The target was the virus tail fibre assembly protein, lambda gpK, from Humidesulfovibrio mexicanus.

Target sequence: MYARIIDGRVAERTEKMPALGETECALIVEVDADVQVGWLWTPEGCVAPTAPPAPDPNAAIDAEILALEATVTQRRLREALLTDEGKTWLAEVEARIAALRTARA

Starting nanobody, numbered sequentially rather than by an antibody scheme: QVQLVESGGGLVQAGGSLRLSCAASRSIESFNLMGWYRQAPGKQRELVADILRTGIGVYADSVKGRFTIARDNAKNTAYLQMNSLKPEDTAVYYCNAIGYEYDGEMLWGQGTQVTVSS

Here is the predicted structure of the unmutated complex.
């Protein structure tokens, strides 16, 4: 894959070296196949002008569910069976877990 | 020892708006979840909204679309914007935080009263 570079950006891309006049080949570079018109060219390679994709929000939610579930130890379960305070704590943790599960896309 | 202090409650007519704040006495970056529960007289305390450290907000079905939660780690503060308030939203609102270095113990604010008149 080849790209014509104009003003530090990928202006054109082609699979073959362009059959151009001698002056038109002056700034043509070989690039990876995924490089797109409008990307920034640097000595280390081309860079997309947009930000990287956002992290997967379900991964963050799932990590939080696992961490909350880990707080529900055997001690917490016994407290929930034996005391009103333990029941309240567990119910509140379970409500957080349920809300997180519902928020998954 | 970390303390949570709520503010912004009050009396408002149905359809109105309020913004609750929850200021922490220390950095909130160590808390995995911060949020609000509410309790009306004679009812169990219920989750209203939570916000993850990443800024993702989660909501109870009864407030989804009307309430927005945000956190400002630089100010150690979480916010609950409550729009289109209904008489059913009348309750004491409690800020809450949970961090796993405290063995899953929850930290509670003192509560702020929200009253929505018809």

Every structure and every effect on binding described here was predicted by computation, and none was measured.

## Round 1: position 106

The first replacement was M to T at position 106 in the binder's CDR3, where methionine lay against target E92 and V93. Predicted affinity fell, and the starting design was retained. Threonine only grazed target R96, although binder E105 gained a salt bridge to target R76. The shorter side chain probably could not cover the same stretch of helix.

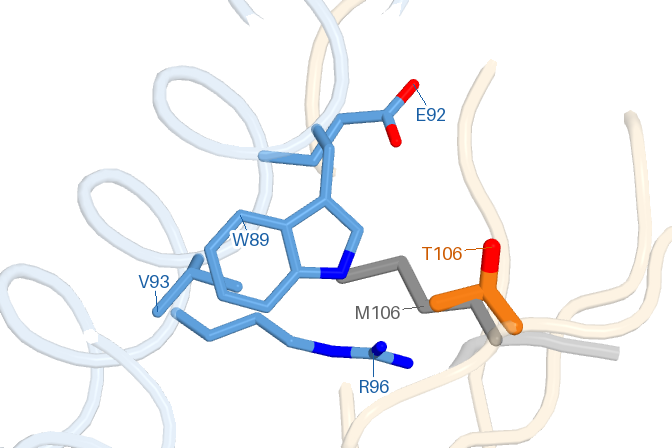
M to T at position 106 near target W89, E92, V93 and R96, with the old side chain gray, the new one orange and target residues blue. Throughout, dashed lines are the polar contacts of just the one model drawn; the description keeps to bonds found in a majority of the models.

## Round 2: position 97

A to L at position 97 enlarged a CDR3 residue that only brushed target R96. The variant scored above the starting design and became the best design so far. Leucine made equally little contact, and binder L52 lost its packing against target I61. The contacts did not explain the gain.

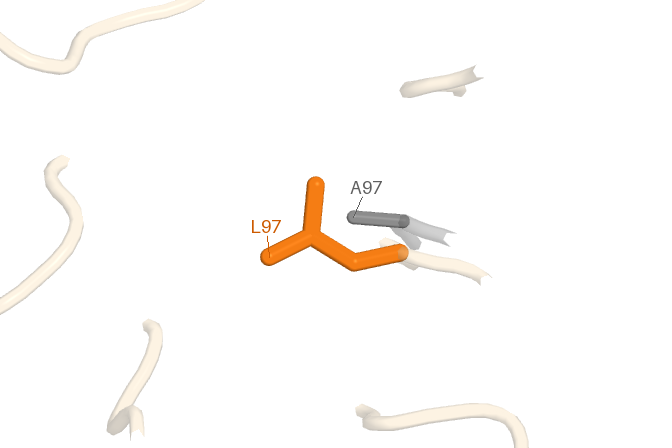
A to L at position 97, with no target residue close enough to be drawn.

## Round 3: position 54

In CDR2, T to S at position 54 altered a residue in marginal contact with target A60. Predicted affinity was essentially unchanged, and threonine stayed. Serine skimmed A60 in the same way, suggesting that threonine's methyl group contributed little.

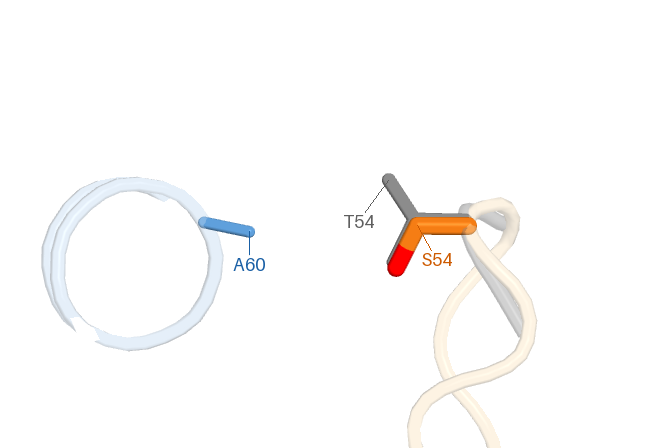
T to S at position 54 beside target A60.

## Round 4: position 33

L to Q at position 33 replaced a CDR1 leucine nestled against target E64, L68 and R96. The variant scored far below the best design so far and was dropped. It could not be placed reliably on the target. Leucine's branched, nonpolar shape probably suited L68 and the carbon stems of the two charged residues better than a polar amide did.

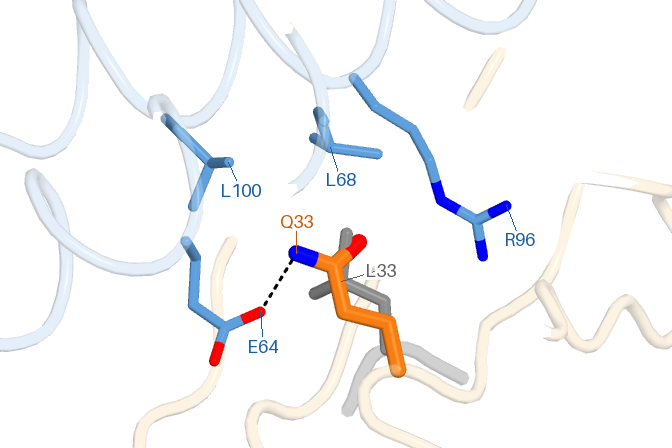
L to Q at position 33 among target E64, L68, R96 and L100.

## Round 5: position 31

F to I at position 31 changed a CDR1 residue with no consistent target contact. Predicted affinity rose, and the replacement was carried forward alongside L97. Isoleucine made no lasting contact either, but binder L52 regained target I61. The benefit may have been indirect, through the way CDR1 settled.

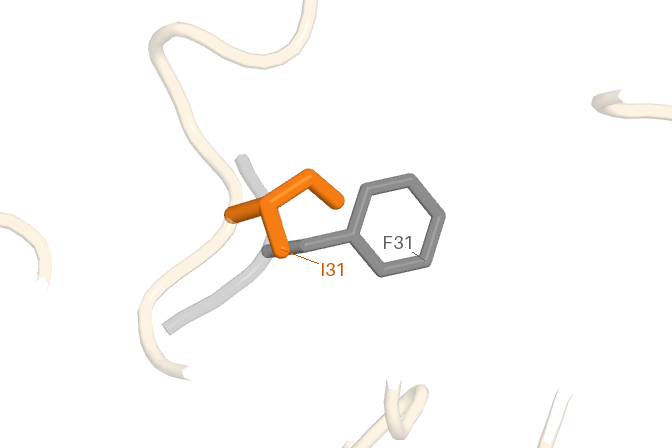
F to I at position 31, with no target residue near enough to show.

## Round 6: positions 96 and 104

Two CDR3 replacements came together, N to Y at position 96 and G to P at position 104. Binder N96 had hydrogen-bonded to target R96, and the G104 backbone to target W89. The result was expected to be a much weaker binder and was discarded. No dependable binding arrangement emerged. Tyrosine could have crowded R96, while proline restricts the backbone and lacks an amide hydrogen, so either or both might have been responsible.

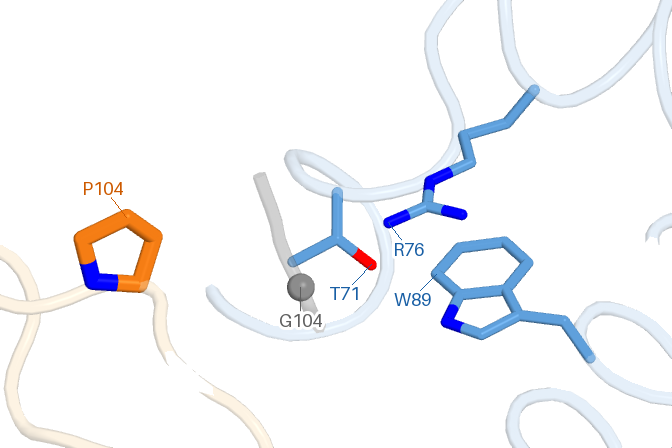
G to P at position 104 near target T71, R76 and W89, with the variant laid onto the earlier design's pose.

## Round 7: position 100

Y to D at position 100 replaced a CDR3 tyrosine that hydrogen-bonded to target E64 and rested on E64, A67, L68 and T71. This scored below the best design so far, so tyrosine remained. Aspartate held no stable contact, and binder L52 also lost target E64. A short carboxylate probably could not span the helix face as the ring had, and E64 may have repelled it.

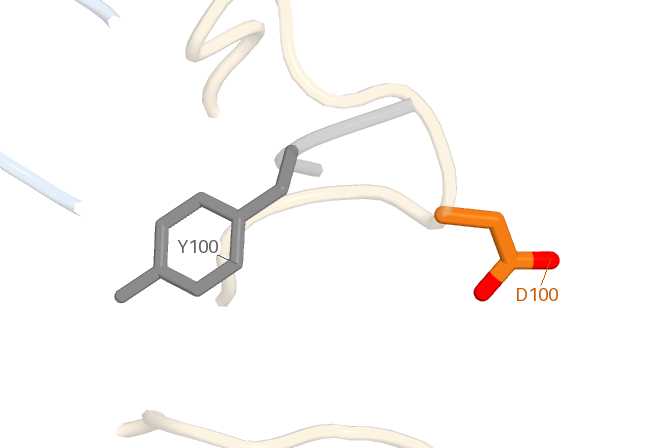
Y to D at position 100, with the old binder laid onto the new pose and no target residue close enough to draw.

## Round 8: positions 52 and 54

This round combined L to Y at position 52 with T to S at position 54 in CDR2. L52 had contacted target A60, I61, E64 and L100, while T54 just reached A60. Predicted affinity fell sharply, and neither replacement was kept.

Tyrosine sat against target E64, L68 and L100, and serine hydrogen-bonded to E64. Binder I56 picked up target A60 and I61, but binder L33 lost E64 and L68. Since serine alone had been neutral earlier, tyrosine was the likelier cause, perhaps by intruding on the surface that L33 used.

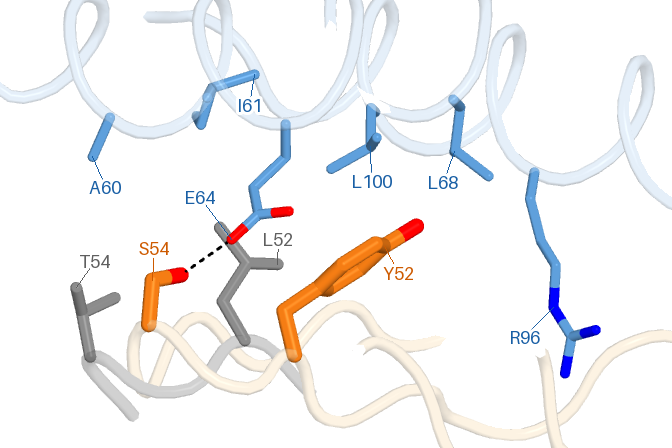
L to Y at position 52 and T to S at position 54, with target A60, I61, E64, L68, R96 and L100.

## Round 9: positions 32 and 99

N to R at position 32 in CDR1 was paired with G to Q at position 99 in CDR3. N32 had only grazed target E64, and G99 had no regular contact. The variant was expected to be a stronger binder, and both replacements joined the best design so far.

Arginine lay along E64 and formed a salt bridge with it, while glutamine found no steady partner. Binder L52 lost target I61, binder Y100 stopped packing against E64, and binder E105 lost a salt bridge to target R76. The new charge pair plausibly outweighed these losses, though neither replacement was tested alone.

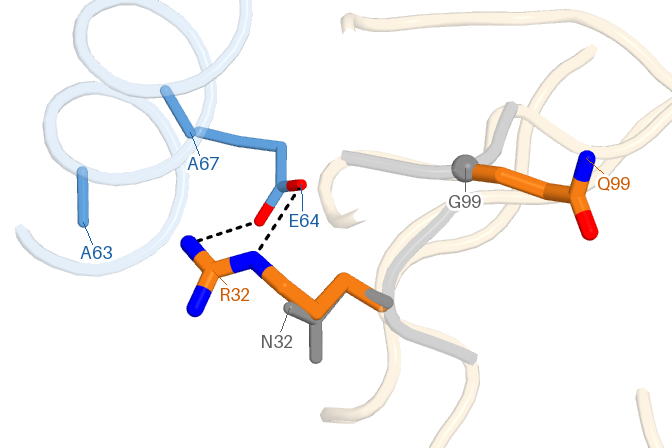
N to R at position 32 and G to Q at position 99, with target A63, E64 and A67.

## Round 10: position 33

L to M at position 33 revisited the leucine touching target E64, L68 and R96. Predicted affinity fell, and leucine was retained. Methionine kept those partners and added target L100, but binder Y100 lost its hydrogen bond to E64, binder I98 lost R96, and binder L52 traded A60 for I61. Being nonpolar was apparently insufficient when a longer chain disturbed its neighbours.

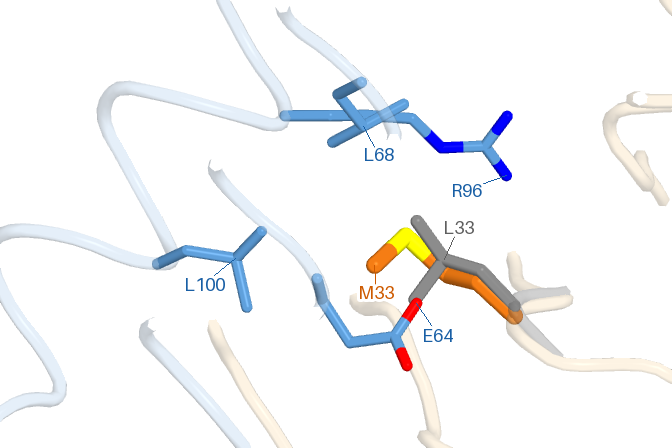
L to M at position 33 among target E64, L68, R96 and L100.

## Round 11: position 52

L to F at position 52 changed the CDR2 leucine that now contacted target A60, E64 and L100. The variant scored below the best design so far and was set aside. Phenylalanine held only E64 and L100, while binder L33, I56 and V58 lost target E64, P57 and A103, respectively. As with tyrosine, the ring seemed too bulky for the surrounding packing.

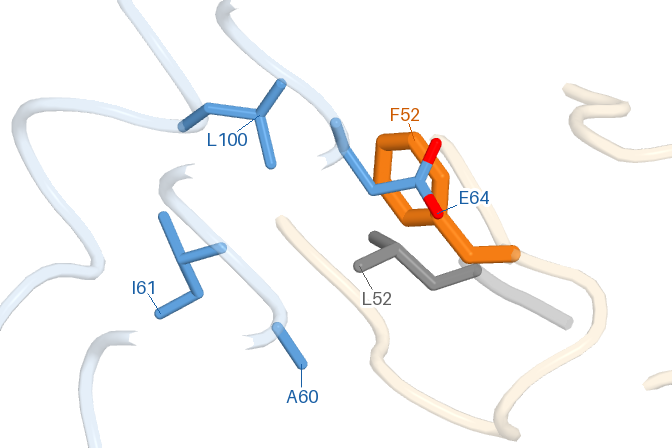
L to F at position 52 beside target A60, I61, E64 and L100.

## Round 12: position 103

D to N at position 103 neutralized a CDR3 residue with a salt bridge to target R75 and a backbone hydrogen bond to target R76. It scored about level with the best design so far, which kept aspartate. Asparagine preserved only the backbone bond. The salt bridge therefore appeared to add little, as is common for charge pairs exposed to water.

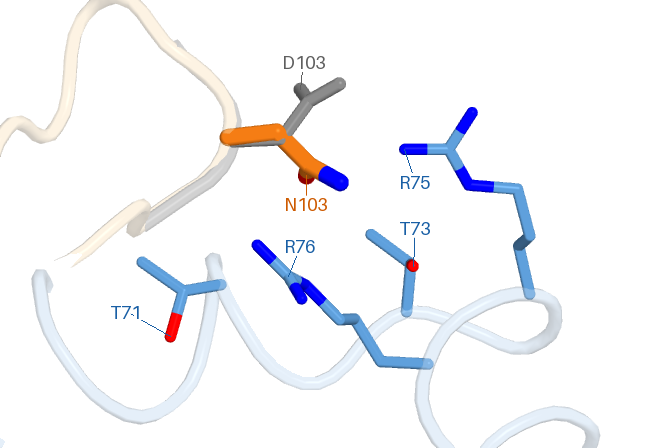
D to N at position 103 near target T71, T73, R75 and R76.

## Round 13: positions 32 and 102

R to F at position 32 came with Y to M at position 102 in CDR3. R32 had formed the salt bridge to target E64, whereas Y102 scarcely touched target R76. Predicted affinity fell steeply, and the pair was rejected.

Phenylalanine made no sustained contact, and methionine stayed marginal. Binder R53 took up a salt bridge to E64, but framework Y37 and L47 lost target E92 and A95, respectively. Removing the arginine was the more plausible cause, although the two effects were not separated.

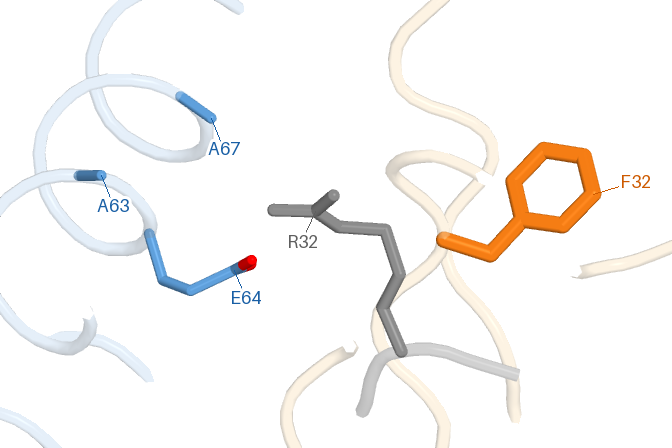
R to F at position 32 near target A63, E64 and A67.

## Round 14: position 33

Next came L to Y at position 33, in the CDR1 site bordered by target E64, L68 and R96. This was expected to be a far weaker binder and was not kept. Tyrosine contacted target R96 and L100, giving up E64 and L68. Binder Y100 lost its hydrogen bond to E64, and binder L52 and M106 lost target A60 and W89, respectively. The large ring probably pushed neighbouring loops out of position.

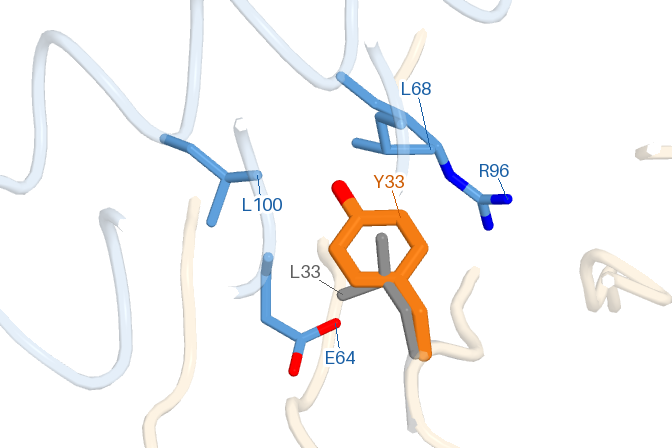
L to Y at position 33 among target E64, L68, R96 and L100.

## Round 15: position 33

L to F at position 33 put a ring without a hydroxyl where leucine met target E64, L68 and R96. It scored far below the best design so far, and leucine stayed. Phenylalanine kept all three partners and reached target L100, yet binder L52, Y100 and M106 lost the same contacts as with tyrosine. This pointed to size and shape more than to the hydroxyl.

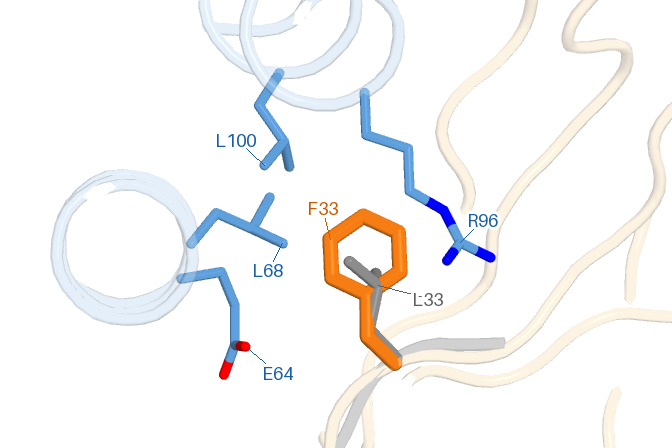
L to F at position 33 among target E64, L68, R96 and L100.

## Round 16: positions 34 and 52

M to G at position 34 in CDR1 accompanied L to P at position 52. M34 had only brushed target R96, while L52 rested on target A60, E64 and L100. Predicted affinity fell a long way, and both replacements were discarded. The complex was too uncertain to assign contacts. Glycine may have loosened the nanobody's core, and proline may have distorted CDR2, but their shares were unknown.

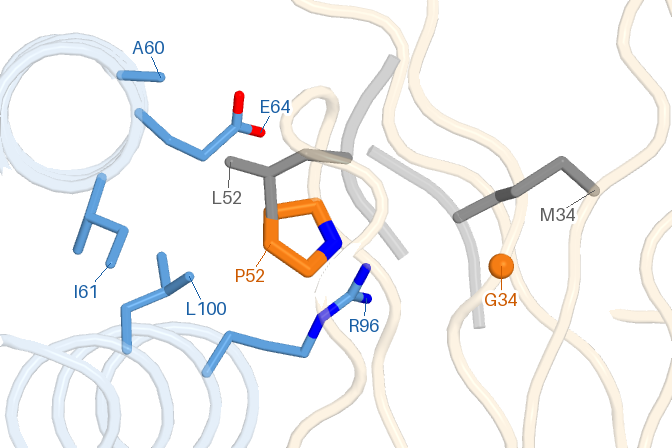
M to G at position 34 and L to P at position 52, with target A60, I61, E64, R96 and L100.

## What the predictions favored

The overall best design came from round 9 and scored far above the start. It carried F to I at position 31, N to R at position 32, A to L at position 97 and G to Q at position 99.

Final sequence: QVQLVESGGGLVQAGGSLRLSCAASRSIESIRLMGWYRQAPGKQRELVADILRTGIGVYADSVKGRFTIARDNAKNTAYLQMNSLKPEDTAVYYCNLIQYEYDGEMLWGQGTQVTVSS

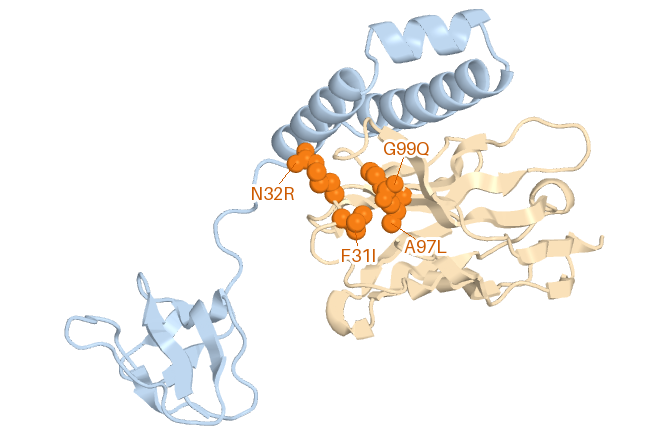
The whole final complex, with the target pale blue, the binder pale orange and side chains that differ from the start as orange spheres.

The confidently modelled interface centred on three charged residues on the target's helices. Target R96 formed a salt bridge with binder D50 and a hydrogen bond with binder N96, amid packing from binder L33, Y37, L47 and I98. Target E92 met framework Y37, R45 and W108, and target E64 paired with binder R32 and Y100. D50, I98 and the framework contacts were never varied.

The predictions favored leucine at binder positions 33 and 52, tyrosine at 100, the long nonpolar methionine at 106, and probably a positive arginine at 32. They also preferred I31 and L97, despite little direct contact, and tolerated serine at 54 and a neutral amide at 103. They disfavored rings at 33 or 52, longer or polar chains at 33, and short polar residues at 100 or 106. Prolines at 52 and 104 fared badly, though each was tried only in a pair. Reaching an extra target residue did not pay when it cost the fit around L33.